# Antibody mutations against a Lachnospiraceae sigma factor

A lone arginine, about one helical turn from a tyrosine, marked the site on this Lachnospiraceae sigma factor. The rest of the helical surface mixed hydrophobic side chains with polar and charged ones. The binder was an antibody Fv. All structures and binding outcomes were computed, and none was measured.

Target sequence: MTKEQLGSLILDSERQLYSTAKTILFSDYDCADAIQETIVKAFSNVGTLKNDNYARTWLIRILINECYSLVRKSSKFIPLENLADRQEPESEKQRITVNCIQP

Starting design: VH: QVQLQQSGPELVRPGVSVKISCKGSGYSSIFTLIHWVKQSHAESLEWIGVILTGIGVTNYNQKFKDKATMTVDISSSTAYLELARLTSEDSAIYYCARGKNAKTAFEYWGQGTLVTVSS VL: DIVMTQTPKFLLVSAGDKVTITCKASQSIDNFLTWYQQKPGQSPKLLIYYTSNRYTGVPDRFTGSGYGTDFTFTISTVQAEDLAVYFCQQTFGRPYTFGGGTKVEIK

This is the structural model for those sequences.
């Protein structure tokens, strides 16, 4: 799957990404964070997708894993010195410095 | 504060093309969506399409697929809407609007570009 | 295309009145409904997304509700600055379609 094909899949999946994240996470802020991480990981790992027919399922699986990763962090939540501001992630560069948030 | 700065008003003759610009920030991002919207009069808004600026992938309303072309120049942080073979029906205010994959809502809007097609 | 039928088209009210605007979708759009405000000479502004979530900085007097096909937008106590055209938009399915707008004027 090319990066262009993945970009088109992400555009077509906006509704499903939000609906899925919202079944696991409480806040729109956490949903946006999980979806952002999902998109980063999808582009980083698109070369490992062996069958493009499963691309949507693969993308949703990444999202579910990111949502549960956030749930685990929230149950251990302590205010971090580097906690990004509460503004929308896109508008402020808070946790958008992708290399700083990458696993 | 995110700002979308559009190019100025266009007065054009039928049959020519026009290219509207929308300057912003973060267009290299894989998260940035620019939507284009036509307002023919105060109560008529139509979605033209969306471009994912970091990749350049597009999705069009079929009504506009033969009329409109959306592009982006990442180096100048500018998105473009080109309207071809203009007629009086294309006279409208055209907006760019910024969305994000996570929200499916248009959070920030440009100031609009008035296009007038005179016979 | 999903048709959004917005009513009423026009409201003339006094400051302090309650304003109620409805949008009906031609098919279920779940909760993928957005409300915008457009003041005279300005671009639209986002008020409410996903039916009921107020955008940052939007006053509490603006509320939204609904699910499926029937959606309601309310201004609990209208103020002079609320003079605008209000639009609903669905983002459930492409093309994303808008309601026909409701012009709210204050006496």
């Amino acid at each position: 799957m090319t990066k262009e094909q993945l970009g088109s899949l992400i555009l077509d999946s906006e509704r499903q990404l939000y609906s899925t994240a919202k079944t696991i996470l409480f806040s729109d802020y956490d949903c946006a964070d999980a979806i952002q991480e999902t998109i980063v990981k999808a582009f980083s790992n698109v070369g490992t997708l062996k069958n493009d027919n499963y691309a949507r399922t693969w993308l949703i699986r990444i999202l579910i894993n990111e949502c549960y990763s956030l749930v685990r962090k929230s149950s251990k939540f302590i205010p971090l010195e580097n906690l990004a501001d509460r503004q929308e992630p896109e508008s402020e560069k808070q946790r958008i410095t992708v290399n700083c948030i990458q696993p | 504060q995110v700002q979308l700065q559009q190019s100025g008003p266009e007065l054009v003759r039928p049959g020519v093309s026009v290219k509207i610009s929308c300057k912003g920030s973060g267009y290299s991002s894989i998260f940035t969506l620019i939507h284009w919207v036509k307002q023919s009069h105060a109560e008529s808004l139509e979605w033209i399409g969306v471009i994912l600026t970091g990749i350049g992938v597009t999705n069009y309303n079929q009504k506009f697929k033969d009329k409109a072309t959306m592009t982006v120049d990442i180096s100048s942080s500018t998105a473009y809407l080109e309207l071809a073979r203009l007629t009086s029906e294309d006279s409208a205010i055209y907006y760019c609007a910024r969305g994000k994959n996570a929200k499916t809502a248009f959070e920030y809007w440009g100031q609009g570009t008035l296009v007038t097609v005179s016979s | 295309d999903i048709v959004m039928t917005q009513t009423p088209k026009f409201l003339l009210v006094s400051a302090g009145d309650k304003v109620t605007i409805t949008c009906k979708a031609s098919q279920s759009i779940d909760n993928f409904l957005t409300w915008y405000q457009q003041k005279p000479g300005q671009s639209p502004k986002l008020l409410i997304y996903y039916t009921s979530n107020r955008y940052t900085g939007v006053p509490d007097r603006f509320t939204g509700s609904g699910y499926g096909t029937d959606f309601t937008f309310t201004i609990s106590t209208v103020q002079a600055e609320d003079l605008a055209v209000y639009f609903c938009q669905q983002t459930f399915g492409r093309p994303y379609t808008f309601g026909g707008g409701t012009k709210v004027e204050i006496k």

Numbering ran sequentially along each chain, without an antibody scheme. Binder residues are labelled heavy or light, and all others belong to the target. Each trial mutated the best design so far, called the reference, and was compared with it.

## Trial 1: light F32Q

Light F32 lay against target R15 and Y18. Per the model, glutamine here probably lowered affinity sharply. The variant could not be placed reliably, so its contacts were unknown. A flexible amide may have been a poor substitute for a ring beside the flat faces of arginine and tyrosine.

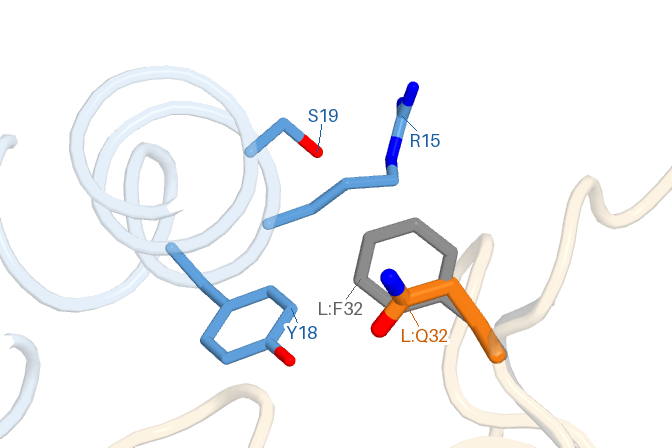
Light F32Q overlaid on the earlier pose, with the old side chain gray, the new one orange, and target R15, Y18 and S19 blue. Each close-up shows one of several predicted models, with close polar atoms joined by dashes; some don't hold up in repeat predictions, and the text doesn't count them.

## Trial 2: light F32V

Valine replaced the same ring beside R15 and Y18. In the prediction, it appeared to impair binding severely. Again no dependable pose emerged. Hydrophobicity alone seemed insufficient, suggesting that the ring's size or shape mattered.

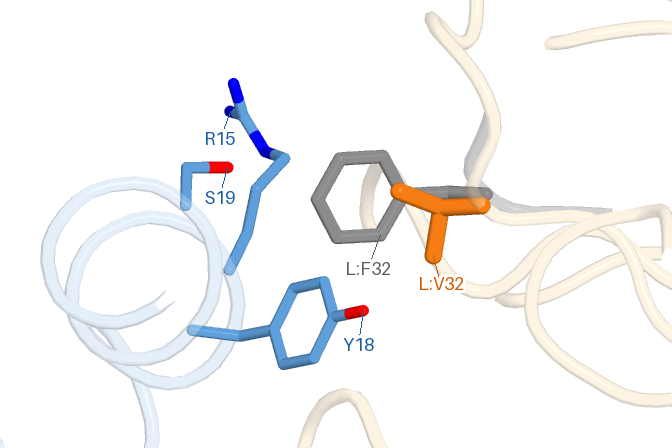
Light F32V overlaid on the earlier pose, with target R15, Y18 and S19.

## Trial 3: heavy A102G

Heavy A102, in CDR-H3, rested on target A32 and I35. With glycine, modelled engagement intensified, and the variant became the reference. The pose shifted, leaving glycine only grazing E14, A32 and I35. Removing the methyl group may have let the loop, and the whole Fv, settle more favorably.

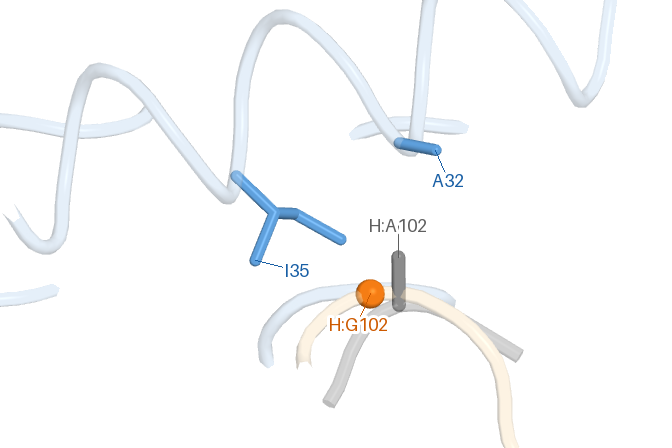
Heavy A102G with target A32 and I35.

## Trial 4: light Y96H

In the shifted pose, light Y96 in CDR-L3 hydrogen-bonded to E14. Set against the reference, the histidine variant was predicted to bind about equally and was not kept. Histidine made no consistent target contact, so the bond was probably dispensable.

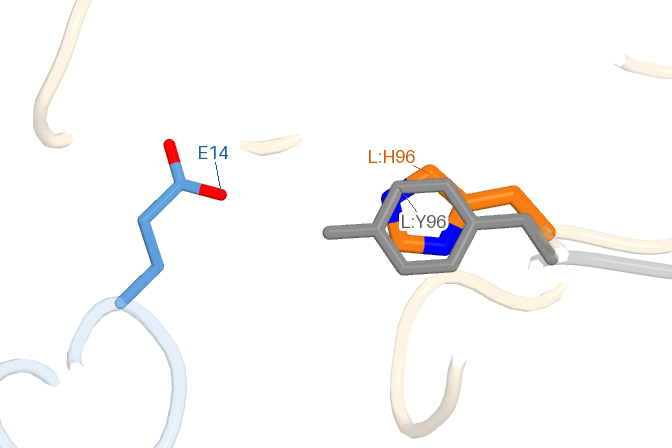
Light Y96H with target E14.

## Trial 5: light Y50M

Light Y50, in CDR-L2, leaned on Y18. With methionine, predicted affinity held steady, and the reference stood. Methionine touched both Y18 and D28, while light R94 lost its packing against L11. A flexible nonpolar chain apparently could stand in for this ring.

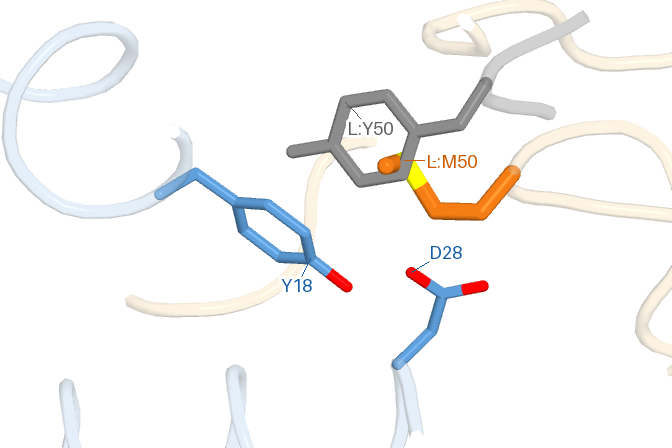
Light Y50M with target Y18 and D28.

## Trial 6: heavy N59T/light F92I

Heavy N59 only brushed D12, whereas light F92 lay against R15 and hydrogen-bonded to it through its own backbone. Per the model, the pair probably lowered affinity greatly. Threonine skimmed L11, and isoleucine still touched R15 but lacked the hydrogen bond. Branching close to the backbone may have disturbed CDR-L3, though the two mutations' effects could not be separated.

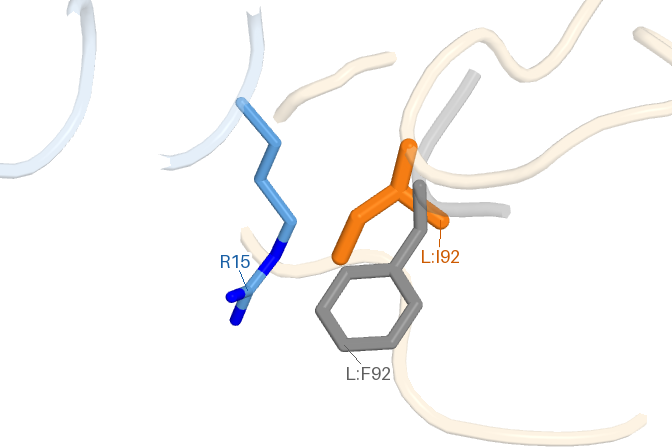
Light F92I with target R15.

## Trial 7: heavy I55V/light R94K

Heavy I55 contacted E4 and F43. Light R94 rested on L11, hydrogen-bonded to its backbone and formed salt bridges with D12 and E14. Together the mutations appeared to improve modelled binding, and both were carried forward.

Valine retained only F43, and lysine only the bond to the L11 backbone. Light Y96 also lost its bond to E14. However, heavy L52 gained L11, and heavy V57 exchanged S8 for G7 and L11. The smaller side chains may have let CDR-H2 sit more snugly, although neither could be credited alone.

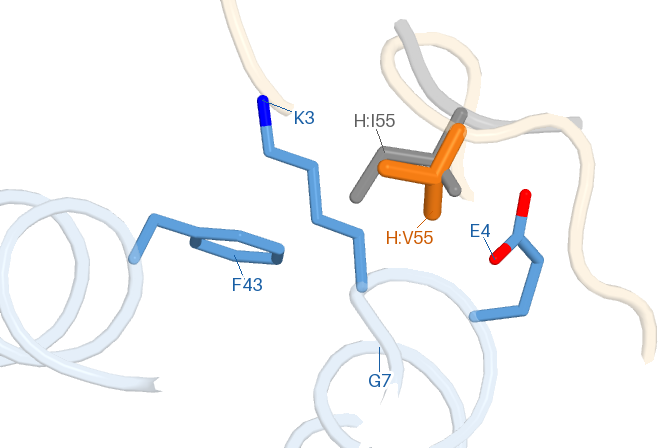
Heavy I55V with target K3, E4, G7 and F43.

## Trial 8: light Y50I

Light Y50 still leaned on Y18. With isoleucine, computed engagement persisted essentially unchanged, and tyrosine stayed. Isoleucine reached Y18 and D28, while E14 gained a salt bridge with light K94 and a hydrogen bond with light Y96. As with methionine, nonpolar bulk seemed sufficient here, and the added polar contacts brought no evident benefit.

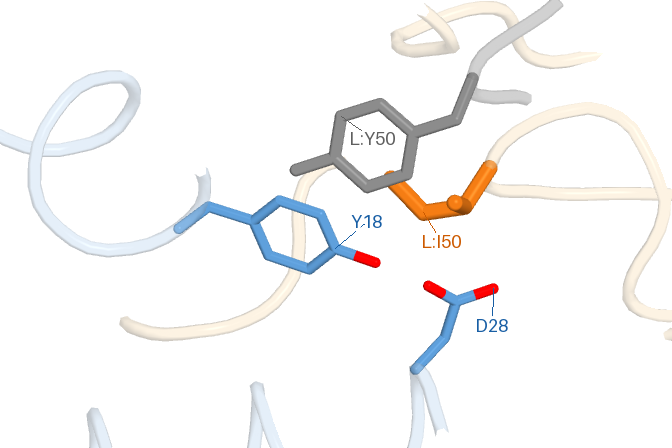
Light Y50I with target Y18 and D28.

## Trial 9: light F92L

Light F92, with its packing and backbone hydrogen bond to R15, was now mutated alone. Set against the reference, the leucine variant was a weaker predicted binder. Like isoleucine, leucine kept the packing and lost the bond. Because leucine branches farther out, branching near the backbone could not explain both cases. More likely, the ring helped position the loop against the arginine.

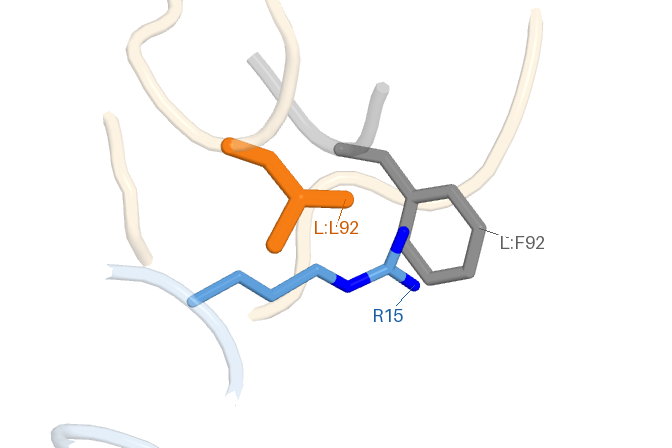
Light F92L with target R15.

## Trial 10: heavy F31Y

Heavy F31, in CDR-H1, sat against I39. For the tyrosine variant, expected affinity held steady, leaving the reference in place. Tyrosine touched I39 and F43. Other contacts came and went, with heavy L52 trading L11 for F43, so gains and losses may have cancelled.

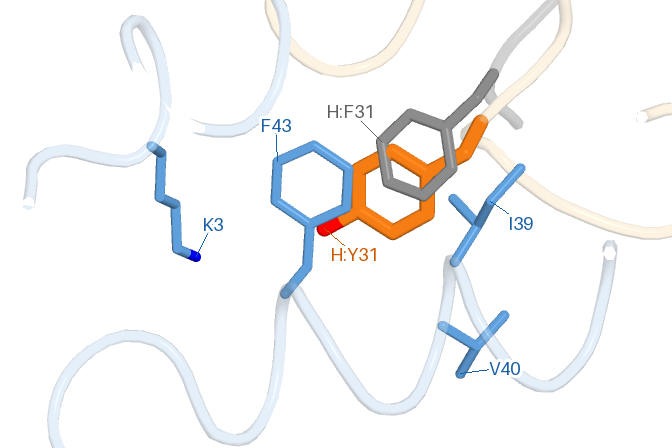
Heavy F31Y with target K3, I39, V40 and F43.

## Trial 11: heavy N101V

Heavy N101, in CDR-H3, contacted I39. Per the model, valine probably boosted affinity, and it entered the reference. It bridged I10 and I39, while heavy N59 exchanged a hydrogen bond to D12 for packing against L11. A nonpolar side chain plausibly suited the two isoleucines better than an amide, which is costly to bury without a bonding partner.

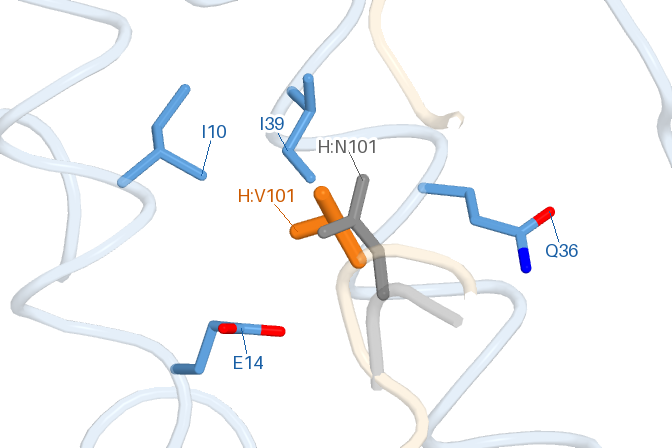
Heavy N101V with target I10, E14, Q36 and I39.

## Trial 12: heavy F31Y

In the updated reference, heavy F31 touched Q36, I39 and V40. Tyrosine appeared to have no real effect on predicted binding and was not adopted. It kept Q36 and I39 but lost V40. In both backgrounds, the extra hydroxyl seemed tolerated without being useful.

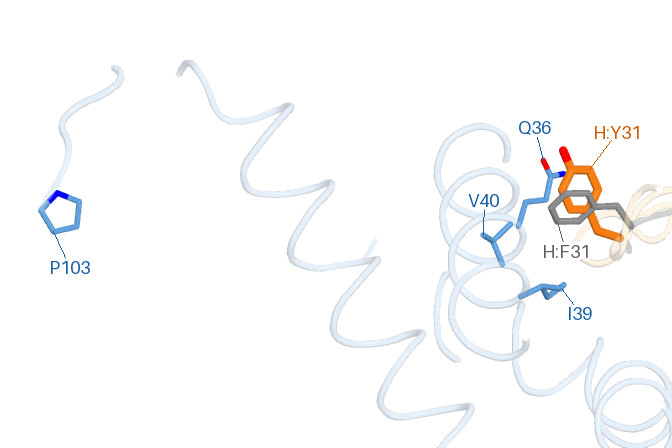
Heavy F31Y with target Q36, I39, V40 and P103.

## Trial 13: heavy F31S/V57N

Heavy F31 covered Q36, I39 and V40, and heavy V57 met E4, G7 and L11. With both made polar, modelled engagement remained about the same, and the reference stood.

Serine hydrogen-bonded to Q36, as did the backbone of heavy V101. Asparagine touched G7 and bonded to S8 and the E4 backbone. These new bonds may have compensated for the lost hydrophobic packing.

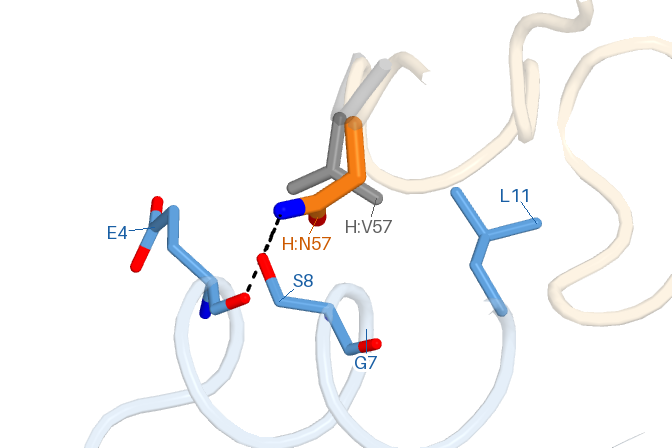
Heavy V57N with target E4, G7, S8 and L11.

## Trial 14: heavy K100F

Heavy K100, in CDR-H3, lay along Q36. The phenylalanine variant was computed to be roughly equivalent to the reference and was not retained. The ring made only glancing contact with E14 and Q36, while the heavy V101 backbone gained a hydrogen bond to Q36. The lysine's charge therefore seemed unnecessary.

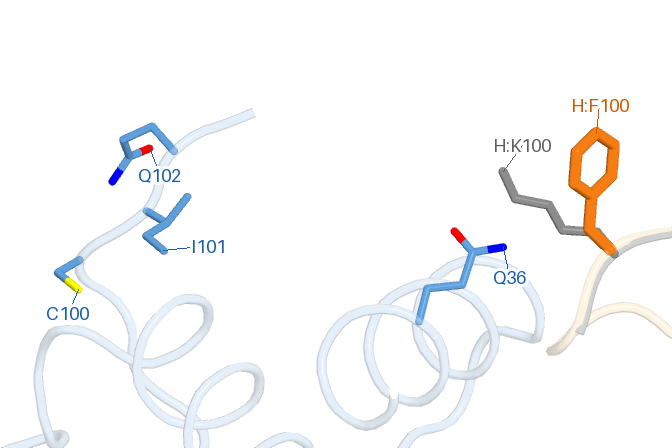
Heavy K100F with target Q36, C100, I101 and Q102.

## Trial 15: heavy L33G/K100L

Heavy L33, in CDR-H1, lightly brushed L11 and E14, and heavy K100 contacted Q36. For the double variant, predicted affinity declined steeply. Glycine had no stable target contact, and leucine scarcely reached Q36. In CDR-H2, heavy V55 lost E4, and heavy V57 and heavy N59 lost L11. Heavy L33 may have supported that neighboring loop, but it was never mutated alone, so the cause remained uncertain.

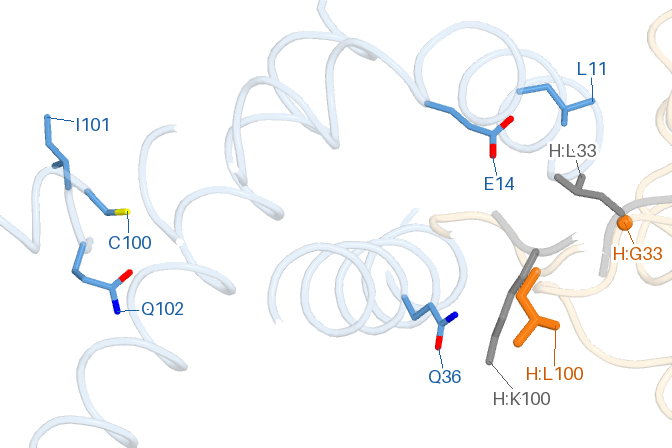
Heavy L33G/K100L with target L11, E14, Q36, C100, I101 and Q102.

## Final design: heavy I55V/N101V/A102G and light R94K

The best design overall came from trial 11. It had a confidently modelled interface and was predicted to bind far better than the start.

Final sequence: VH: QVQLQQSGPELVRPGVSVKISCKGSGYSSIFTLIHWVKQSHAESLEWIGVILTGVGVTNYNQKFKDKATMTVDISSSTAYLELARLTSEDSAIYYCARGKVGKTAFEYWGQGTLVTVSS VL: DIVMTQTPKFLLVSAGDKVTITCKASQSIDNFLTWYQQKPGQSPKLLIYYTSNRYTGVPDRFTGSGYGTDFTFTISTVQAEDLAVYFCQQTFGKPYTFGGGTKVEIK

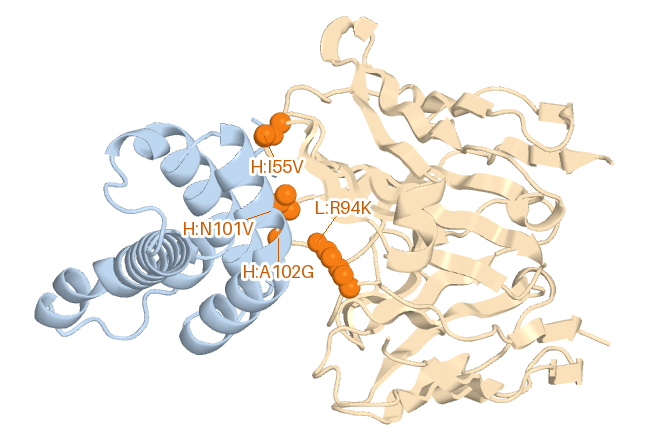
The whole final complex, with the target pale blue, the binder pale orange and the side chains that differ from the start as orange spheres.

## What the predictions favored

Around target R15 and Y18, the predictions favored phenylalanine at light 32 and light 92. Every variant lacking either ring fared worse, although no other aromatic residue was tried. Light 50 was more permissive, accepting methionine or isoleucine.

Across I10, L11, I39 and F43, they favored compact hydrophobic packing from the heavy chain, with valine at heavy 101 and glycine beside it at heavy 102. Valine at heavy 55 and lysine at light 94 helped as a pair. Heavy 31 tolerated tyrosine, or serine when paired with asparagine at heavy 57, and heavy 100 tolerated phenylalanine.

The predictions argued against removing the two light-chain rings at R15 or combining heavy L33G with heavy K100L. They also gave little reason to chase polar contacts with D12 and E14, which came and went without tracking predicted affinity.